The starting design is a 113-residue nanobody that sits against helices and loops of a Sigma-70 family RNA polymerase sigma factor from Eubacteriales, possibly a single domain of that protein. Nothing here was measured: the structures and the effects of the mutations are all computed predictions.

Target sequence: MENTLCDRSCFNREAALDRMRQVMCNELTDWQREVLQAVYFEGKTQAELANEYGKNRSTICRTLRRAEDRLRRFLKY

Starting nanobody: EVQLVESGGGVVQPGGSLRLSCVASRITVRDDPMAWYRQTPGNQRDWLATIYDEDKLKYADSVKGRFTVSRDNAKNTVYLQMNSLRPEDTALYYCRDDDWDYWGQGTLVTVSS

Here is the predicted structure of the unmutated complex.
């Protein structure tokens, strides 16, 4: 099964991003979405996020994994 | 089991103030973003404020300047200080752990003369 965020043709990129945004809005908590958006769309490292929010790096890592697992569950095809 | 228990609700006159508390168990409020929401009958829950850290706070425009979120890590408690209350602030107020996605039972605030 191919990851829709990687190695996709340019014709499908905007539709895939729009579907991912819909799942992010509907199925993630605000925090989970904030972390995932910062890392994948804003290019922040997990260490930068941890420092910005006064959190341990492990907290950011856990949150990101939880957000990814929820996206994967709802984006599977 | 994780519990979030809100308290501090009550009846207050317009222009008054209330301080809500949310005591957490089995989680550490310092570790997770903690948020406040409110709900009127027949409506969805409205986000009000989130505390990520003492210097990283976010507020909905409808309450910015009137409400302040804070926490006491030693007591594992999050607070919502509500000032200049209006009848439109009458609602059931909820605390939420915004990472684990747990909710408290709510505490009722009534603003009426």
């Amino acid at each position: 099964m191919e990851n829709t965020l990687c190695d996709r043709s340019c014709f499908n990129r905007e539709a895939a991003l729009d579907r991912m945004r819909q799942v992010m809005c509907n199925e993630l908590t605000d925090w989970q979405r904030e972390v995932l958006q910062a890392v994948y769309f804003e290019g922040k490292t997990q260490a930068e996020l941890a420092n910005e929010y006064g959190k341990n790096r492990s907290t950011i890592c856990r949150t990101l994994r939880r957000a990814e697992d929820r996206l994967r569950r709802f984006l599977k095809y | 089991e994780v519990q979030l228990v809100e308290s501090g609700g009550g009846v207050v006159q317009p222009g008054g103030s209330l301080r809500l508390s949310c005591v957490a168990s089995r989680i550490t409020v310092r570790d997770d973003p903690m948020a406040w929401y409110r709900q009127t009958p027949g409506n969805q829950r409205d986000w009000l404020a989130t505390i990520y850290d003492e210097d990283k706070l976010k507020y909905a425009d409808s309450v910015k300047g009137r409400f302040t979120v804070s926490r006491d890590n030693a007591k594992n408690t999050v607070y919502l200080q509500m000032n200049s209350l209006r009848p439109e602030d009458t609602a059931l107020y909820y605390c939420r752990d915004d990472d684990w996605d747990y909710w408290g039972q709510g505490t009722l605030v009534t603003v009426s003369s």

Numbering runs sequentially along each chain, with no antibody scheme. The nanobody surrounds target Trp31 with Pro33 from CDR1, Tyr52 from CDR2, and Asp98 and Asp99 from CDR3. On one side, its Asp32, Asp99 and Asp101 meet a basic patch formed by target Arg62, Arg66 and Arg70. On the other, its Lys56 and Lys58 pair with target Glu52 and Glu34. Each round mutates the best design so far, which we call the reference.

## Round 1: Asp31Phe + Pro33Met + Asp98Asn

Swapping in Asp31Phe + Pro33Met + Asp98Asn is predicted to leave the nanobody a weaker binder. In the reference, binder Asp31 makes a backbone hydrogen bond to target Lys55, while binder Pro33 and Asp98 lie against target Trp31. Two bulkier CDR1 side chains may crowd this area, but the variant cannot be placed reliably and no single mutation can be blamed.

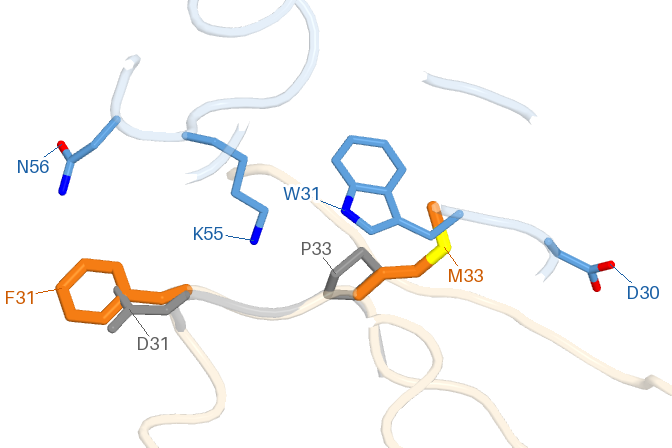
Asp31Phe + Pro33Met laid onto the reference pose near target Trp31 and Lys55, with old side chains gray, new ones orange and target residues blue. The close-ups each come from a single predicted structure, whose polar contacts are dashed; the text counts only contacts that most of the models share.

## Round 2: Tyr52Met + Asp99His + Trp100Glu

With Tyr52Met + Asp99His + Trp100Glu, modelled binding deteriorates relative to the reference. The binder gives up the Tyr52 ring against target Trp31 and Tyr53, the Asp99 salt bridges to target Arg62 and Arg66, and the Trp100 ring against that same Arg66. Any of these could matter, and no dependable pose emerges to separate them.

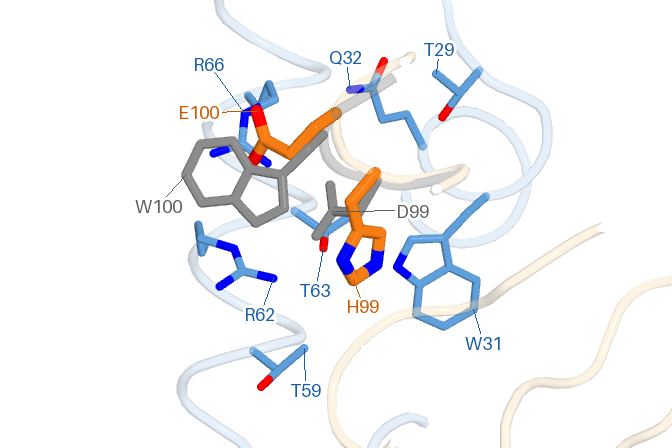
Asp99His + Trp100Glu superimposed on the reference pose, beside target Trp31, Arg62, Thr63 and Arg66.

## Round 3: Asp32Glu

Introduced into the reference, Asp32Glu is expected to impair binding. Binder Asp32 forms a salt bridge with target Arg62, and glutamate keeps the charge while adding a methylene. The variant's placement is uncertain, but the result suggests that side-chain length or loop geometry matters here.

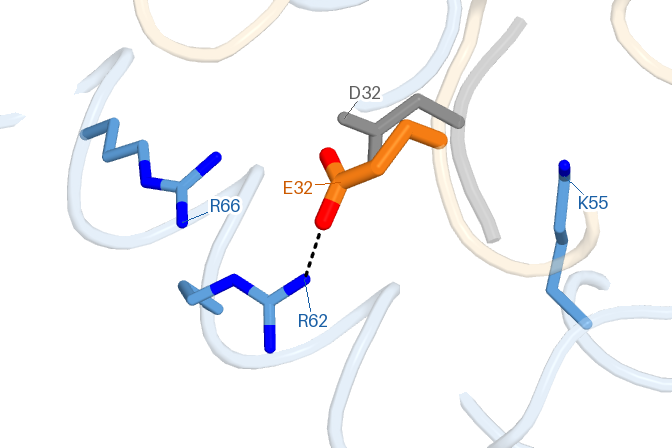
Asp32Glu with target Lys55, Arg62 and Arg66.

## Round 4: Asp101Gln

Swapping in Asp101Gln gives a weaker predicted binder, with no well-defined pose. Binder Asp101 rests on target Thr29 and pairs with target Arg70. Glutamine removes the charge, apparently without offering enough in exchange.

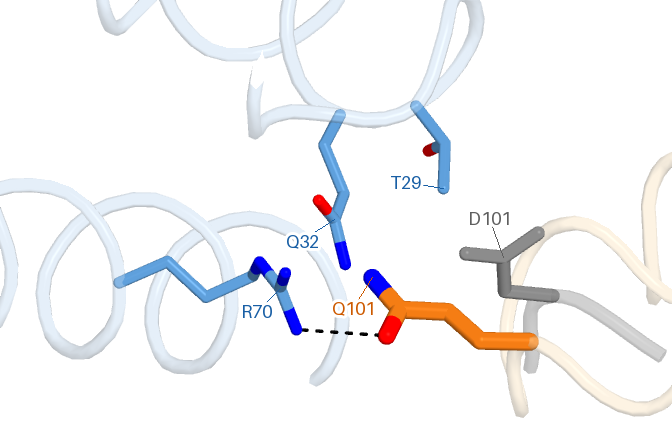
Asp101Gln near target Thr29, Gln32 and Arg70.

## Round 5: Asp53Ser + Asp98Gln

With Asp53Ser + Asp98Gln, predicted binding improves, and this design becomes the reference. Binder Ser53 keeps the contact with target Gly54 and adds a hydrogen bond to the backbone of target Tyr53. Binder Gln98 still engages target Thr29 and Trp31, but its hydrogen bond to the Trp31 backbone moves to that of target Asp30. Binder Pro33 also picks up target Lys55.

The old Asp98 held a negative charge close to target Asp30, so a neutral amide plausibly turns a repulsion into a hydrogen bond. The two mutations arrive together, however, so the credit belongs to the pair.

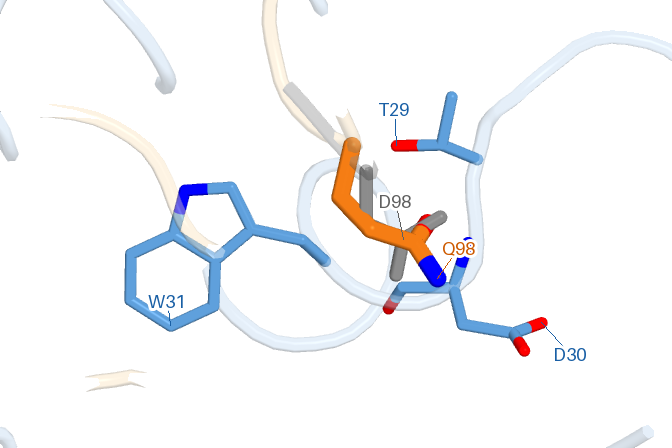
Asp98Gln beside target Thr29, Asp30 and Trp31.

## Round 6: Asp32Lys + Asp101Gly

Placed in the new reference, Asp32Lys + Asp101Gly impairs computed binding. Both aspartates formed salt bridges, to target Arg62 and Arg70 respectively. Lysine would bring a like charge toward the basic patch, and glycine leaves no side chain to meet it. Both are reasonable suspects, though the variant does not dock convincingly enough to check.

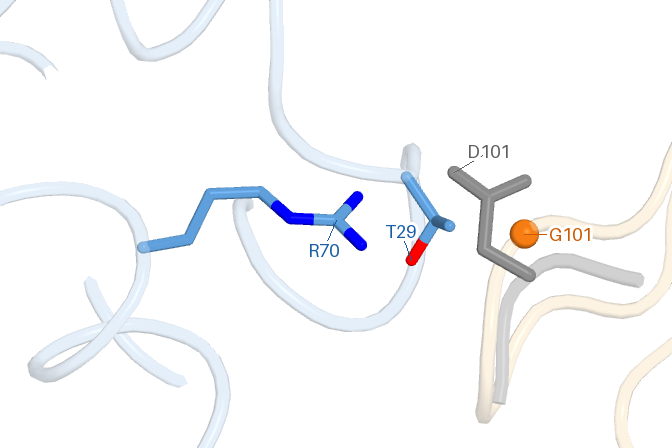
Asp101Gly with target Thr29 and Arg70.

## Round 7: Trp100Tyr

Swapping in Trp100Tyr is predicted to leave an about equally good binder, so the reference keeps its tryptophan. Tyrosine lies against target Arg66 as tryptophan does, although binder Asp99 stops packing against that arginine. The smaller aromatic ring seems sufficient here.

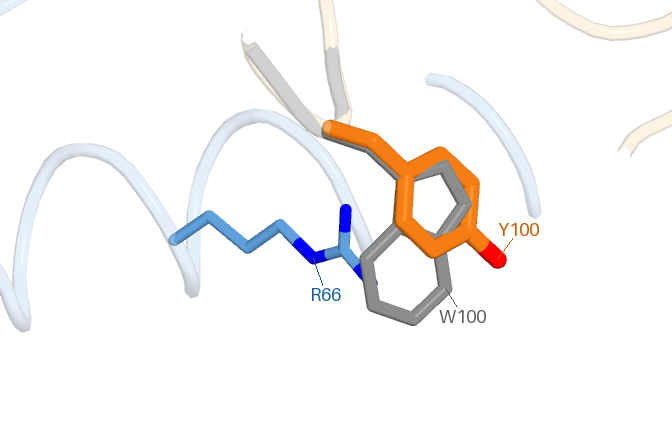
Trp100Tyr next to target Arg66.

## Round 8: Tyr52Trp + Lys58Ala + Asp101Arg

With Tyr52Trp + Lys58Ala + Asp101Arg, modelled binding deteriorates sharply and no reliable pose remains. Tryptophan enlarges the ring that sat against target Trp31 and Tyr53, alanine removes the salt bridge to target Glu34, and arginine puts a positive charge where an acid paired with target Arg70. These costs may well add up.

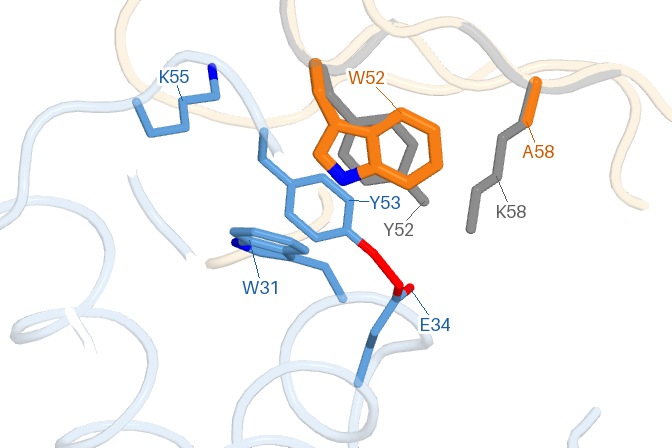
Tyr52Trp + Lys58Ala laid onto the reference pose, with target Trp31, Glu34, Tyr53 and Lys55.

## Round 9: Tyr52Arg + Asp101Trp

Swapped into the reference, Tyr52Arg + Asp101Trp severely impairs predicted binding. A flexible cation is probably a poor substitute for the ring against target Trp31 and Tyr53, especially near target Lys55. Tryptophan at binder position 101 gives up the salt bridge to target Arg70 and may be too large. Without a trustworthy pose, both readings are tentative.

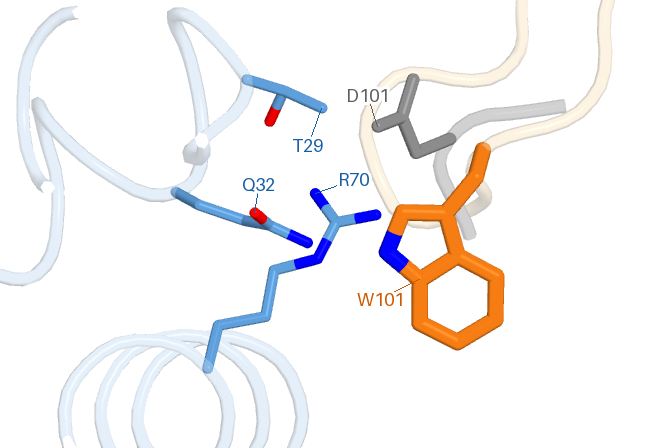
Asp101Trp superimposed on the reference pose near target Thr29, Gln32 and Arg70.

## Round 10: Tyr52Leu + Gln98Arg

Swapping in Tyr52Leu + Gln98Arg is expected to make a far weaker binder. Both original residues touch target Trp31, so this disturbs two of its partners at once. Leucine lacks tyrosine's flat face, and arginine may not reproduce glutamine's hydrogen bond to the backbone of target Asp30. Where the new side chains end up is unresolved.

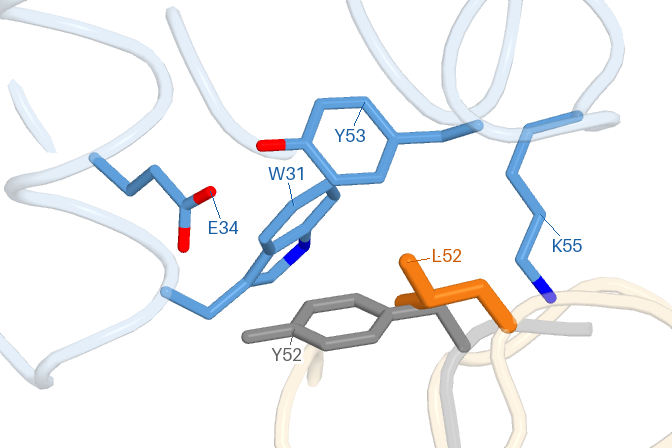
Tyr52Leu among target Trp31, Glu34, Tyr53 and Lys55.

## Round 11: Asp101Ser

With Asp101Ser, computed binding deteriorates. Here the complex can be read: serine makes no stable target contact, losing the packing against target Thr29 and Arg70 along with the salt bridge. Binder Tyr52 gains a hydrogen bond to target Glu34, which apparently does not compensate.

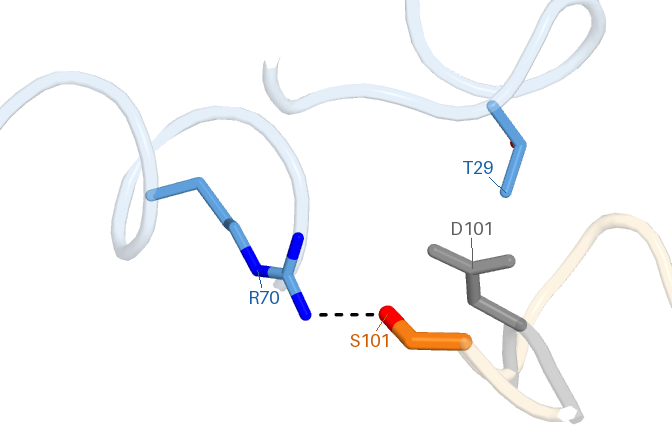
Asp101Ser with target Thr29 and Arg70.

## Round 12: Arg30Val + Ser53Thr + Asp101Thr

Introduced into the reference, Arg30Val + Ser53Thr + Asp101Thr weakens predicted binding and leaves the pose uncertain. Binder Arg30 and Ser53 made hydrogen bonds involving backbone, to target Lys55 and Tyr53, and beta-branched replacements could disturb that geometry. Threonine at binder position 101 may share serine's shortcoming, but its effect is not isolated.

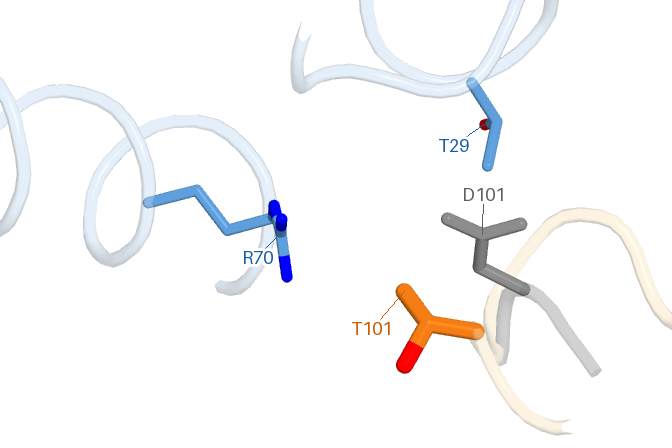
Asp101Thr beside target Thr29 and Arg70.

## Round 13: Arg96Gly

Swapping in Arg96Gly leaves a far weaker binder in the prediction, with no settled pose. Binder Arg96 only rests against target Thr29, which hardly explains so large a loss. Glycine at the base of CDR3 may instead loosen the loop that presents residues 98 to 101.

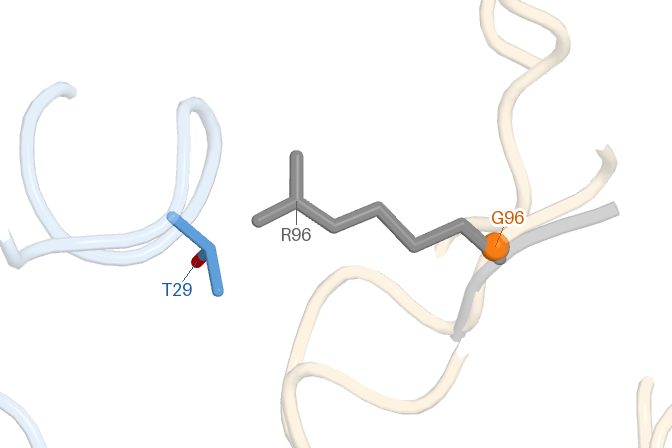
Arg96Gly next to target Thr29.

## Round 14: Lys58Tyr

With Lys58Tyr, modelled binding falls below that of the reference. Binder Lys58 forms a salt bridge with target Glu34, which a neutral ring cannot preserve. The variant is not placed with confidence, but this single mutation suggests that the charge pair is useful.

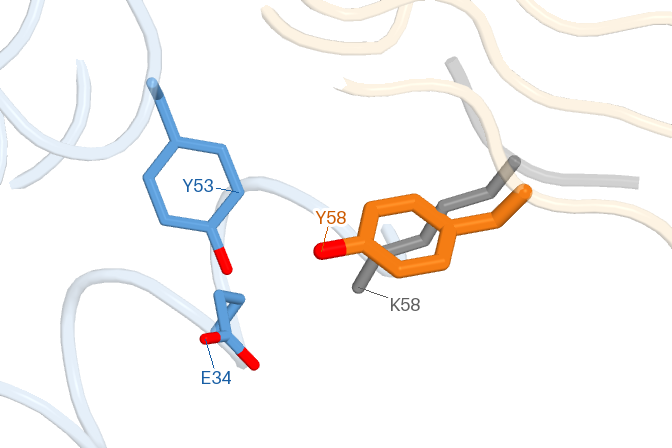
Lys58Tyr with target Glu34 and Tyr53.

## Round 15: Asp32Leu + Gln98His

Placed in the reference, Asp32Leu + Gln98His is predicted to impair binding greatly. Leucine puts a hydrophobic group where an acid faced target Arg62, and histidine is a stiffer partner than glutamine for the target backbone from Thr29 to Trp31. Either could be responsible, and there is no clear pose to consult.

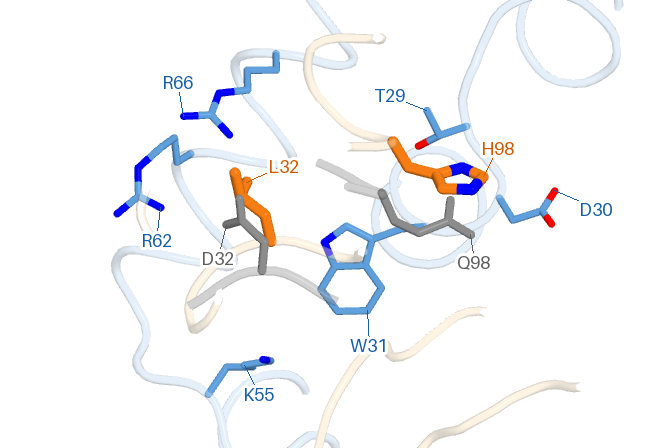
Asp32Leu + Gln98His near target Thr29, Asp30, Trp31 and Arg62.

## Round 16: Pro33Val

Swapping in Pro33Val gives a stronger predicted binder, which becomes the reference. Valine stays against target Trp31 but lets go of target Lys55. Binder Tyr52 gains a hydrogen bond to target Glu34, and binder Gln98 adds packing against target Thr29 and a hydrogen bond to the backbone of target Trp31.

Meanwhile, binder Arg30 loses its backbone hydrogen bond to target Lys55, and binder Asp32 and Asp99 lose their salt bridges to target Arg62. Replacing proline may let the loops settle better around target Trp31. It also appears that the Asp32 salt bridge is dispensable, so it may not be the whole reason that substitutions there fare poorly.

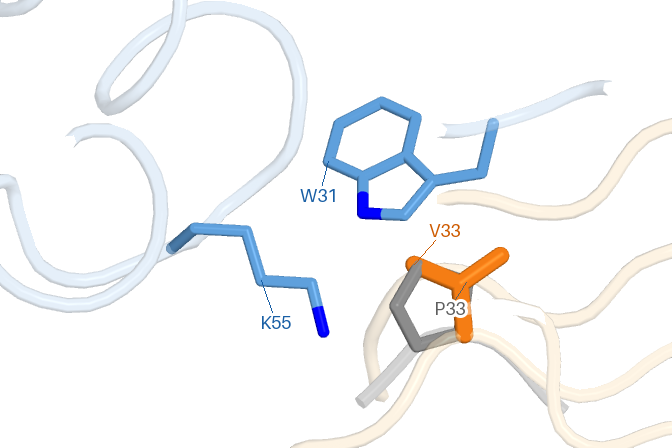
Pro33Val with target Trp31 and Lys55.

## Round 17: Arg96Lys + Trp100Tyr + Asp101Tyr

With Arg96Lys + Trp100Tyr + Asp101Tyr, computed binding improves, and all three mutations are kept. Binder Lys96 has no persistent target contact, and Tyr100 leaves target Arg66 and only grazes target Thr29. Binder Tyr101 loses the salt bridge but lies against target Thr29, Gln32 and Arg70, with a hydrogen bond to that glutamine. Elsewhere, binder Tyr37 gains packing against target Asp30, and binder Asp99 trades hydrogen bonds to target Trp31 and Thr63 for a salt bridge to target Arg66.

Tyrosine at 101 plausibly repays the lost charge with surface contact and a hydrogen bond, although no variant tests it alone. The tolerance of Lys96 also fits the idea that glycine's problem there lies in the loop itself.

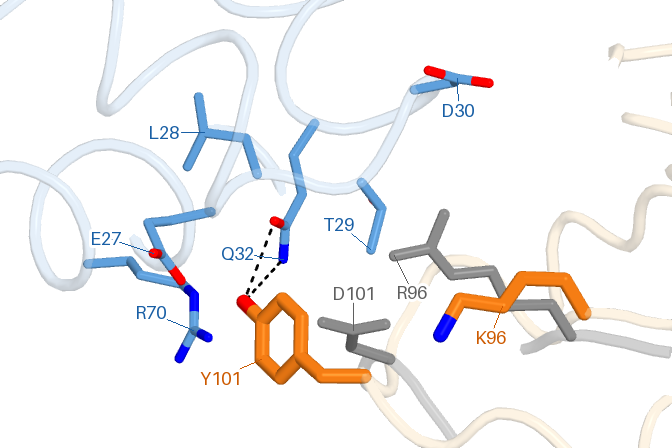
Arg96Lys + Asp101Tyr near target Glu27, Thr29, Gln32 and Arg70.

## The best design

The best design carries Pro33Val + Asp53Ser + Arg96Lys + Asp98Gln + Trp100Tyr + Asp101Tyr. It is predicted to bind far better than the starting nanobody, with moderate confidence in the modelled interface.

Final nanobody: EVQLVESGGGVVQPGGSLRLSCVASRITVRDDVMAWYRQTPGNQRDWLATIYSEDKLKYADSVKGRFTVSRDNAKNTVYLQMNSLRPEDTALYYCKDQDYYYWGQGTLVTVSS

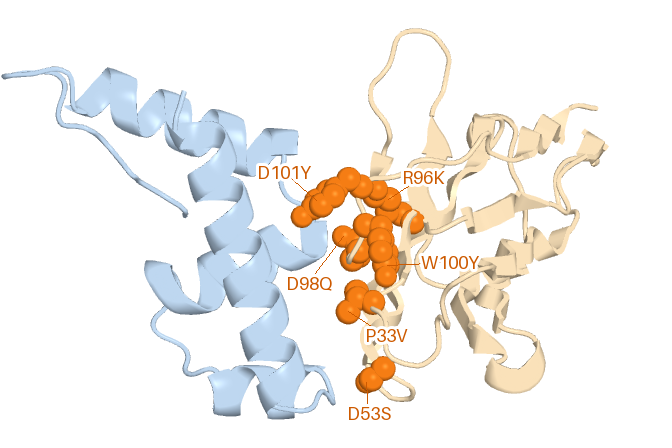
The whole final complex, with the target pale blue, the binder pale orange and the side chains that differ from the start as orange spheres.

## What this target wants

The predictions favor a binder built around target Trp31, held by a compact hydrophobic valine at binder position 33, tyrosine at 52 and a neutral glutamine at 98 that hydrogen bonds to the target backbone. In CDR2 they favor a small polar serine at 53 against target Tyr53 and Gly54, and lysine at 58 opposite target Glu34. Toward the basic patch, the preferred design keeps an acid at binder position 99 for target Arg62 and Arg66, and places tyrosine at 101 against target Thr29, Gln32 and Arg70. Binder position 100 accepts either tryptophan or tyrosine.

Single mutations argue against glycine at binder position 96, glutamate at 32, tyrosine at 58, and serine or glutamine at 101. Combined mutations argue, less directly, against replacing binder Tyr52, against an acid at 98 beside target Asp30, and against adding positive charge opposite the target's arginines. In these models a salt bridge can be given up, but it pays only when the binder gains enough packing and hydrogen bonding in return.